# Changing the interface between a minibinder and an ArsR family regulator

The target was an ArsR family transcriptional regulator from Mucilaginibacter, possibly a single domain of it.

Target sequence: MNSTNRSFIEAHKSLQVPNCFAKVSCTQDKVIFALSQLKQATVADIAEKLSEFEPSVNAYTHQKNAAEVLDYLFARGMVKITRLNGELSYNLVE

Starting minibinder sequence: MIKMKRRNMELEIDEKNKEIKVKLDGEEVPLDEEDLKVMFELFKEYKEGKFLKFYKEKFGIENEEIAAIGFLIYIKMIAEKKLAELKKNQ

Every structure and outcome here came from computational prediction rather than measurement.

## The binder's second helix

Step 1 introduced p.Lys53Leu + p.Glu57Tyr into the binder's second helix, and the result was parity in predicted binding with the starting design, which remained the current lead. Lys53 had grazed target Thr4, and leucine grazed target Asn5 instead. Tyr57 packed against Asn5, which the glutamate had only brushed, but this closer contact brought no net benefit to the pair.

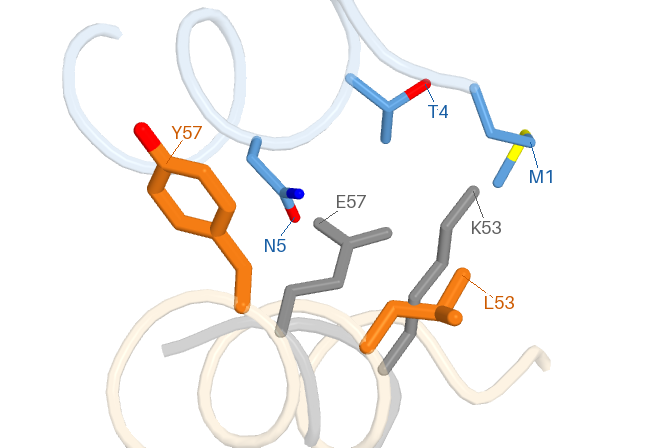
The p.Lys53Leu + p.Glu57Tyr changes, with old side chains in gray, new ones in orange and target Met1, Thr4 and Asn5 in blue. These views use one predicted model apiece and draw its polar contacts as dashes; some don't hold up in repeat predictions, and the text doesn't count them.

Introduced into the current lead in step 2, p.Phe59Ile produced a loss in predicted binding. Binder Phe59 had nestled against target Phe74, Gly77, Val79, Lys80 and Val93, whereas the variant could not be placed reliably on the target. A smaller, branched side chain probably could not cover this largely nonpolar patch as the flat ring had.

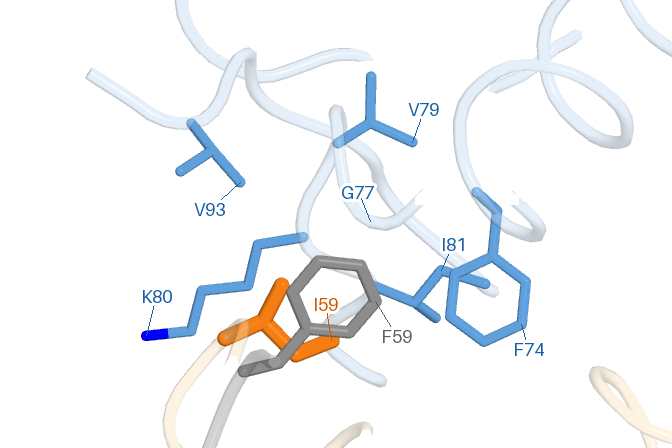
The p.Phe59Ile change among target Phe74, Gly77, Val79, Lys80, Ile81 and Val93.

In the p.Lys50Trp variant of step 3, the modelled interaction was preserved, and the lead stayed as it was. Lys50 had skimmed target Phe8, while the larger tryptophan rested on target Ile9. The binder also shifted, and its Phe51 lost contact with Phe8, so one hydrophobic contact may simply have replaced another.

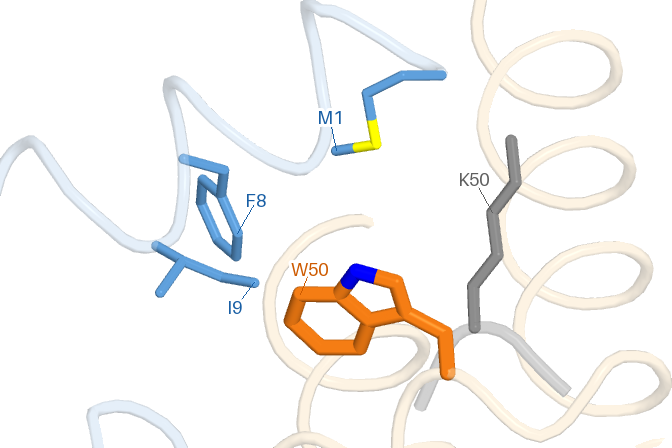
The p.Lys50Trp change with target Met1, Phe8 and Ile9.

## In and around the target helix bearing Phe74

In step 4, p.Ile69Val reduced predicted binding. Ile69, in the binder's third helix, had packed against target Phe74, and the variant had no dependable bound arrangement. Valine is also hydrophobic but one carbon smaller, which suggested that reaching the ring mattered here.

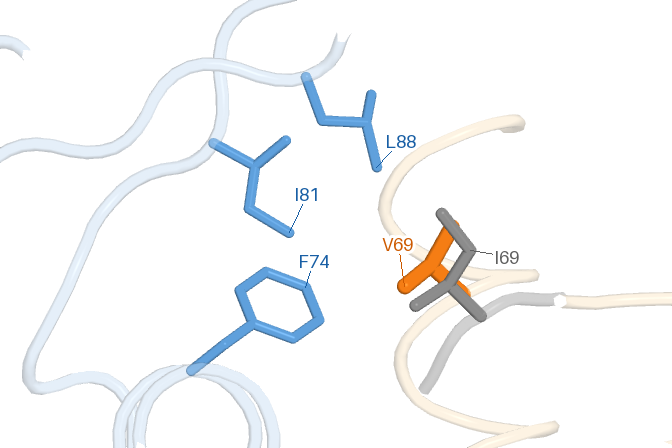
The p.Ile69Val change with target Phe74, Ile81 and Leu88.

Step 5 examined the neighbouring p.Gly70Ser, and the result was a loss in computed binding. Binder Gly70 had lain just within reach of target Phe74; with serine, the binder's placement became uncertain. Glycine lets helices approach closely, and there may have been little room for even a small polar side chain.

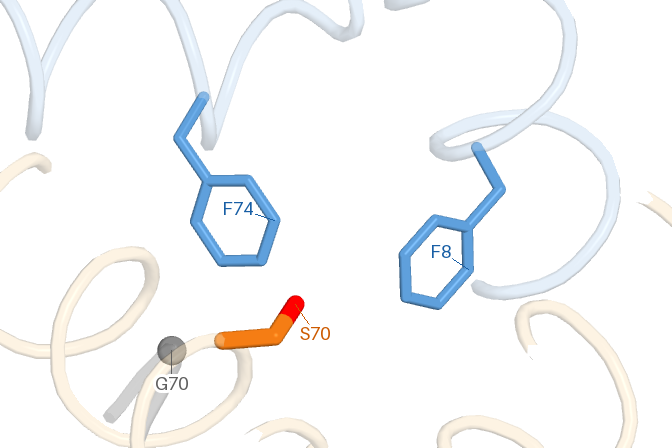
The p.Gly70Ser change with target Phe8 and Phe74.

Introduced together in step 6, p.Lys58Thr + p.Glu80Leu produced a large loss in predicted binding. Lys58, in the binder's second helix, had lain against target Gly77, while Glu80, in its third, had no consistent partner. No trustworthy complex emerged for the variant. Losing the long lysine side chain was one plausible cause, but neither change was tested alone.

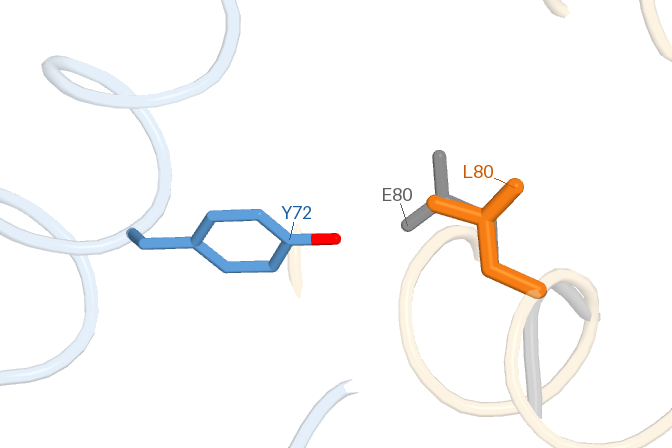
The p.Glu80Leu change near target Tyr72, with the variant superimposed on the earlier design's pose.

In the p.Phe59Val variant of step 7, the modelled interaction was weakened. The ring that had spanned the target surface from Phe74 to Val93 was gone, and the binder could not be positioned with confidence. Like isoleucine, valine apparently lacked the size and shape to replace it.

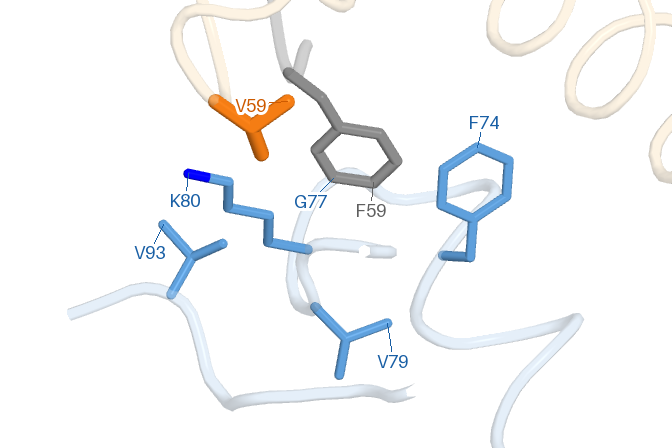
The p.Phe59Val change among target Phe74, Gly77, Val79, Lys80 and Val93.

In step 8, p.Phe59Leu + p.Ile66Thr reduced predicted binding. Besides removing the same ring, this put a smaller, polar residue in place of third-helix Ile66, which had packed against target Phe74 and Ile81. The new contacts could not be read reliably. Both changes probably thinned the hydrophobic cover over Phe74, although their shares in the loss were unknown.

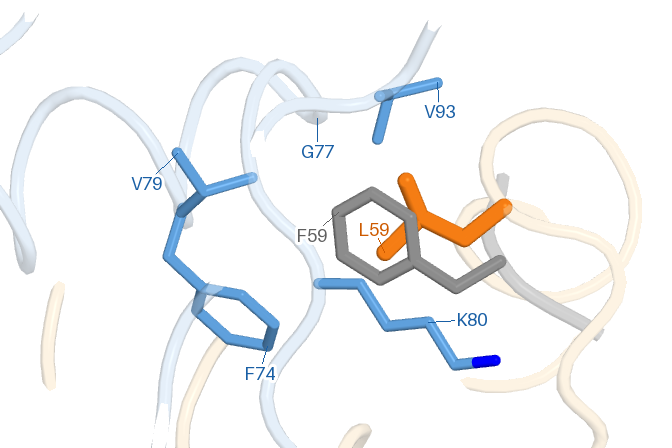
The p.Phe59Leu change among target Phe74, Gly77, Val79, Lys80 and Val93.

Step 9 tested p.Arg7Gly + p.Phe54Leu, and the result was a large loss in computed binding. Arg7, in a binder loop, had packed against target Ala67, formed a salt bridge with target Asp71 and hydrogen-bonded to target Tyr90. Phe54, in the binder's second helix, had covered target Asn5, Phe8 and Ile9. The variant found no convincing fit. Glycine has no side chain to make arginine's bonds, and leucine offers less surface than phenylalanine, so either change could have contributed.

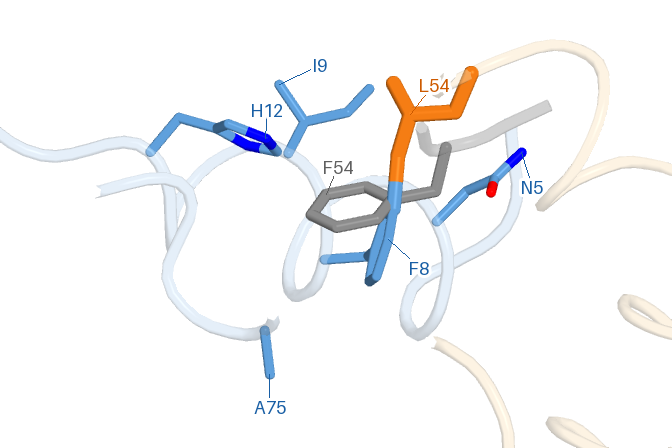
The p.Phe54Leu change with target Asn5, Phe8, Ile9, His12 and Ala75.

## Target Arg76, Lys80 and Asp71

Introduced in step 10, p.Met77Glu produced a gain in predicted binding, and the variant became the current lead. Met77, in the binder's third helix, had packed against target Leu15 and Tyr72. Glutamate instead formed a salt bridge with target Arg76, and this pairing of opposite charges probably outweighed the lost packing. The binder also shifted, bringing its Tyr55 onto target Ala75 and taking its Phe54 off target Ile9, so the gain may not have been purely local.

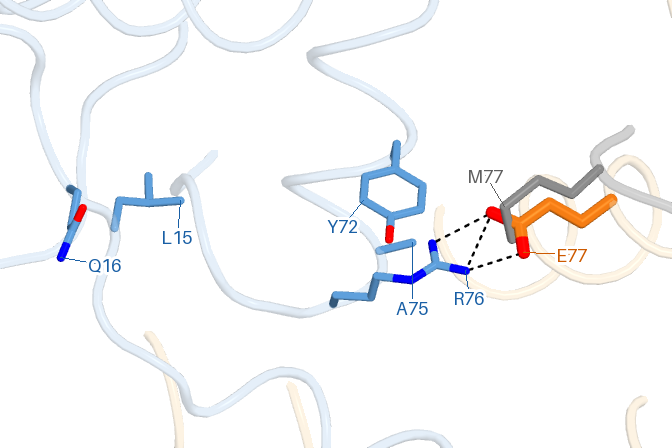
The p.Met77Glu change with target Leu15, Tyr72, Ala75 and Arg76.

In the p.Ile61Gln variant of step 11, the modelled interaction was strengthened, and the change was carried forward. Ile61, in a binder loop, had leaned on target Lys80. Glutamine kept that contact and added a hydrogen bond to the backbone of target Ile81, suggesting that an amide suited the exposed polar groups of this strand. Elsewhere, binder Arg7 regained its hydrogen bond to target Tyr90, and binder Phe51 came away from target Phe8.

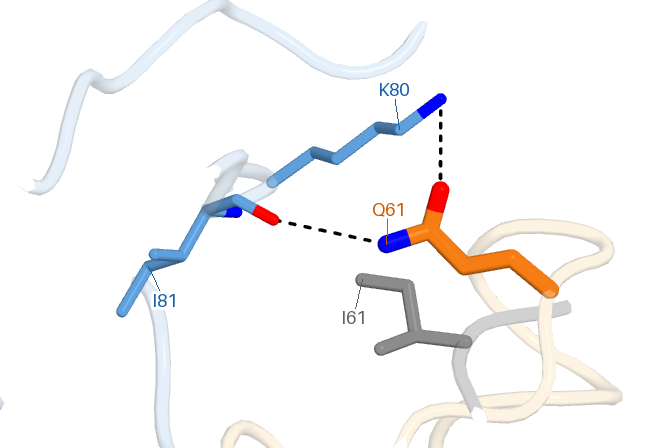
The p.Ile61Gln change beside target Lys80 and Ile81.

In step 12, p.Arg6Tyr + p.Val38Gln boosted predicted binding, and both changes entered the lead. Arg6, in the binder's first strand, had formed a salt bridge with target Asp71; tyrosine both hydrogen-bonded to that aspartate and packed against it. Binder Arg7 also settled against Asp71, while losing a hydrogen bond to the backbone of target Ala67. Position 38, in the binder's first helix, had no lasting target contact just before or after the change. The contacts therefore pointed toward the tyrosine, although this step did not isolate it.

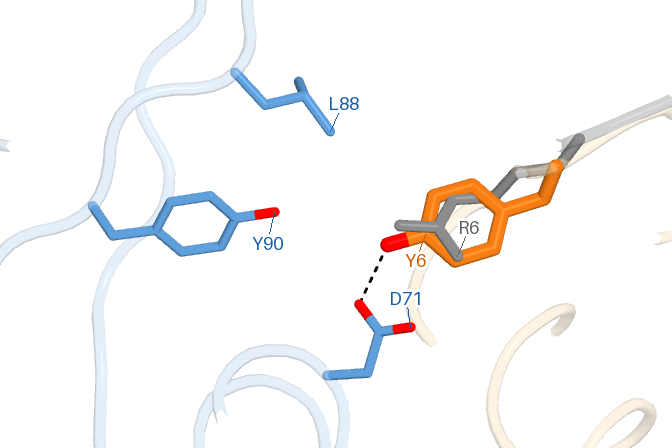
The p.Arg6Tyr change with target Asp71, Leu88 and Tyr90.

## The target's N-terminal segment and the Asp71 patch

Step 13 examined p.Glu45Phe, and predicted binding was on a par with the current lead, which was retained. Glu45, in the binder's first helix, had hydrogen-bonded to the backbone of target Phe8, whereas phenylalanine packed against target Asn5 and Ile9. Binder Glu41 gained a hydrogen bond to Asn5, and binder Tyr74 and Ile78 met target Phe8 and Thr4, respectively. These additions may only have compensated for the lost bond.

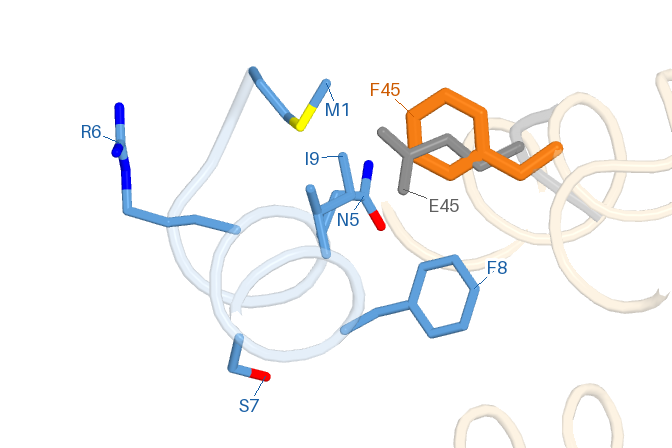
The p.Glu45Phe change with target Met1 and Asn5 through Ile9.

Introduced in step 14, p.Glu45Tyr produced no net change in computed binding and was not kept. Tyrosine traded the same backbone bond for packing against target Asn5. Again, binder Glu41 bonded to Asn5 and binder Tyr74 reached target Phe8. Together, the two aromatic replacements suggested that extra contact with this end of the target was worth little.

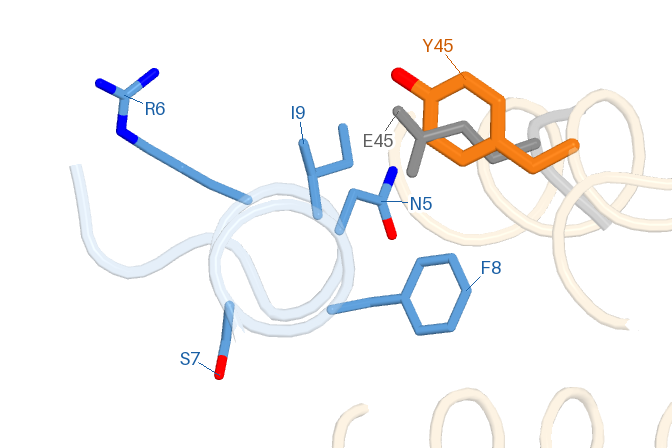
The p.Glu45Tyr change with target Asn5 through Ile9.

In the p.Arg7Glu variant of step 15, the modelled interaction was greatly weakened. The arginine had engaged target Ala67, Asp71 and Tyr90, and without it no reliable complex was obtained. Glutamate removed the salt bridge and would have put a negative charge near Asp71, probably turning attraction into repulsion. This single change showed a sensitivity at binder position 7 that step 9 had only suggested.

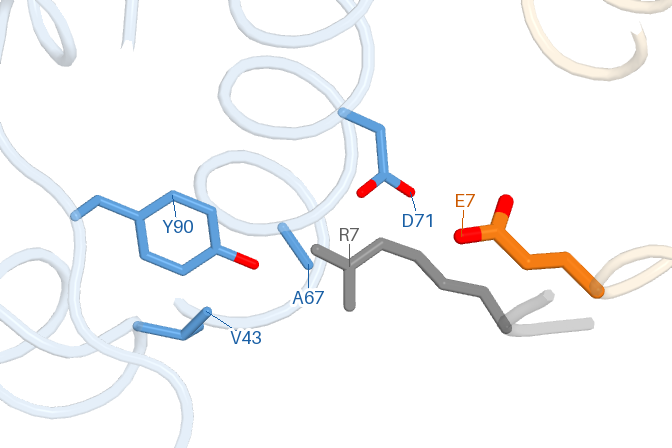
The p.Arg7Glu change with target Val43, Ala67, Asp71 and Tyr90.

In step 16, p.Lys50Met did not appreciably alter predicted binding, and the lead kept its lysine. Binder Lys50 by then packed against target Phe8, which methionine only brushed. As with tryptophan earlier, neither the positive charge nor the exact contact seemed to matter much.

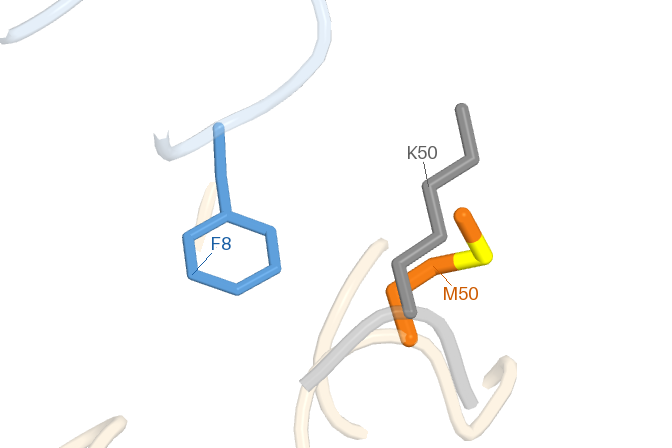
The p.Lys50Met change beside target Phe8.

Step 17 tested p.Phe51Asn + p.Gln61Phe, and the result was a large loss in predicted binding. Phe51, in the binder's second helix, had no persistent target contact in the lead, yet asparagine packed against target Phe8. At binder position 61, phenylalanine lay on target Lys80 as glutamine had. Binder Lys58 gained a hydrogen bond to target His12, while binder Phe59 lost contact with target Gly77. Disturbed seating of the second helix was a possible cause, but the contacts did not explain the size of the loss or separate the changes.

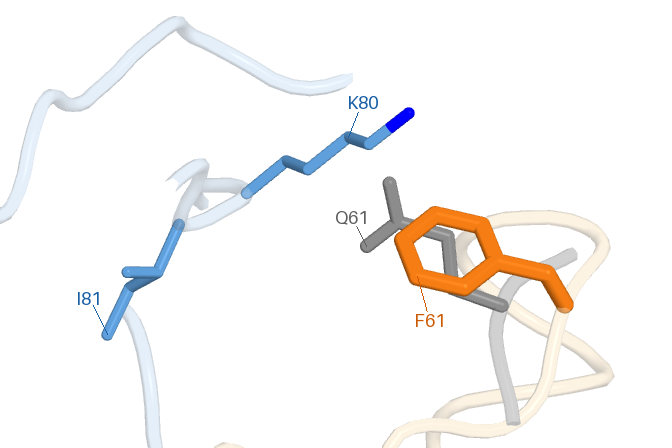
The p.Gln61Phe change beside target Lys80 and Ile81.

Introduced in step 18, p.Tyr6Asn produced a loss in computed binding. Tyrosine had packed against target Asp71 and hydrogen-bonded to it, whereas asparagine made no stable contact. Although asparagine can form hydrogen bonds, it was probably too short to do so here. This supported a role for binder Tyr6 in its own right.

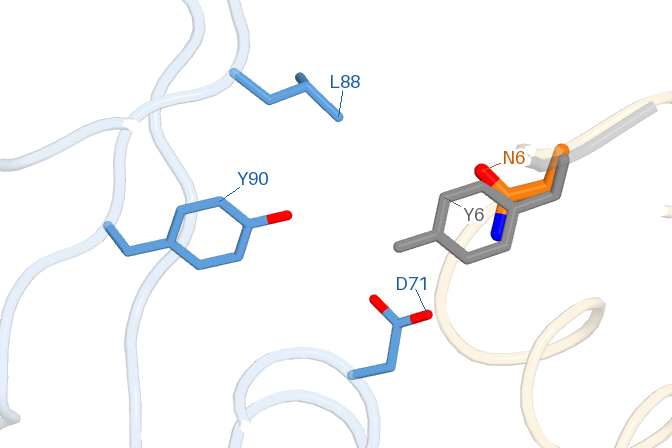
The p.Tyr6Asn change with target Asp71, Leu88 and Tyr90.

In the p.Phe51Val variant of step 19, the modelled interaction was weakened. Unlike the lead's phenylalanine, valine packed against target Phe8, as did binder Tyr74. Binder Tyr55 gained a hydrogen bond to the backbone of target Phe74 but stopped packing against target Ala75. These contacts gave no clear reason for the loss. Since both variants with a smaller residue at position 51 fared worse, the ring may have supported the binder's own structure.

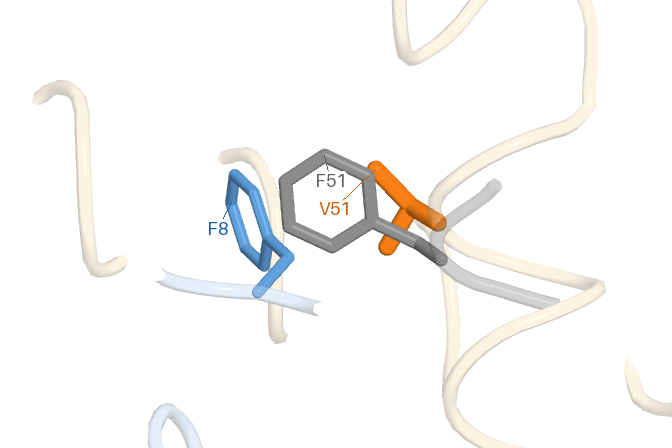
The p.Phe51Val change beside target Phe8.

## The interface as a whole

The best design was the lead from step 12, carrying p.Arg6Tyr + p.Val38Gln + p.Ile61Gln + p.Met77Glu. Its predicted binding was far better than that of the starting design, and its interface was modelled with confidence.

Final minibinder sequence: MIKMKYRNMELEIDEKNKEIKVKLDGEEVPLDEEDLKQMFELFKEYKEGKFLKFYKEKFGQENEEIAAIGFLIYIKEIAEKKLAELKKNQ

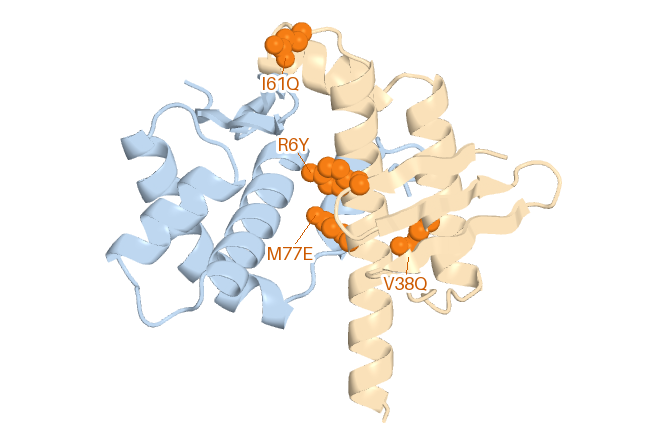
The whole final complex, with the target in pale blue, the binder in pale orange and the side chains that differ from the start as orange spheres.

The predictions favored a hydrophobic center around target Phe74, covered by binder Tyr55, Phe59, Ile66, Ile69 and Ile73. Single changes supported an aromatic ring at position 59, isoleucine over valine at 69 and glycine over serine at neighbouring 70. Tyr55 and Ile73 were never varied.

Around that center, the predictions favored polar side chains long enough to reach their partners: binder Arg7 for target Asp71 and Tyr90, binder Tyr6 for the same aspartate, and binder Glu77 for target Arg76. Glutamine was preferred to isoleucine at binder position 61, beside target Lys80, although its backbone hydrogen bond did not persist in the final model.

They argued against a negative charge at binder position 7, a short side chain at 6, smaller residues in the hydrophobic center, and shrinking Phe51 merely because it lacked a target contact. Larger or more hydrophobic residues at binder positions 45, 50, 53 and 57, facing the target's N-terminal segment, were tolerated but brought no predicted gain.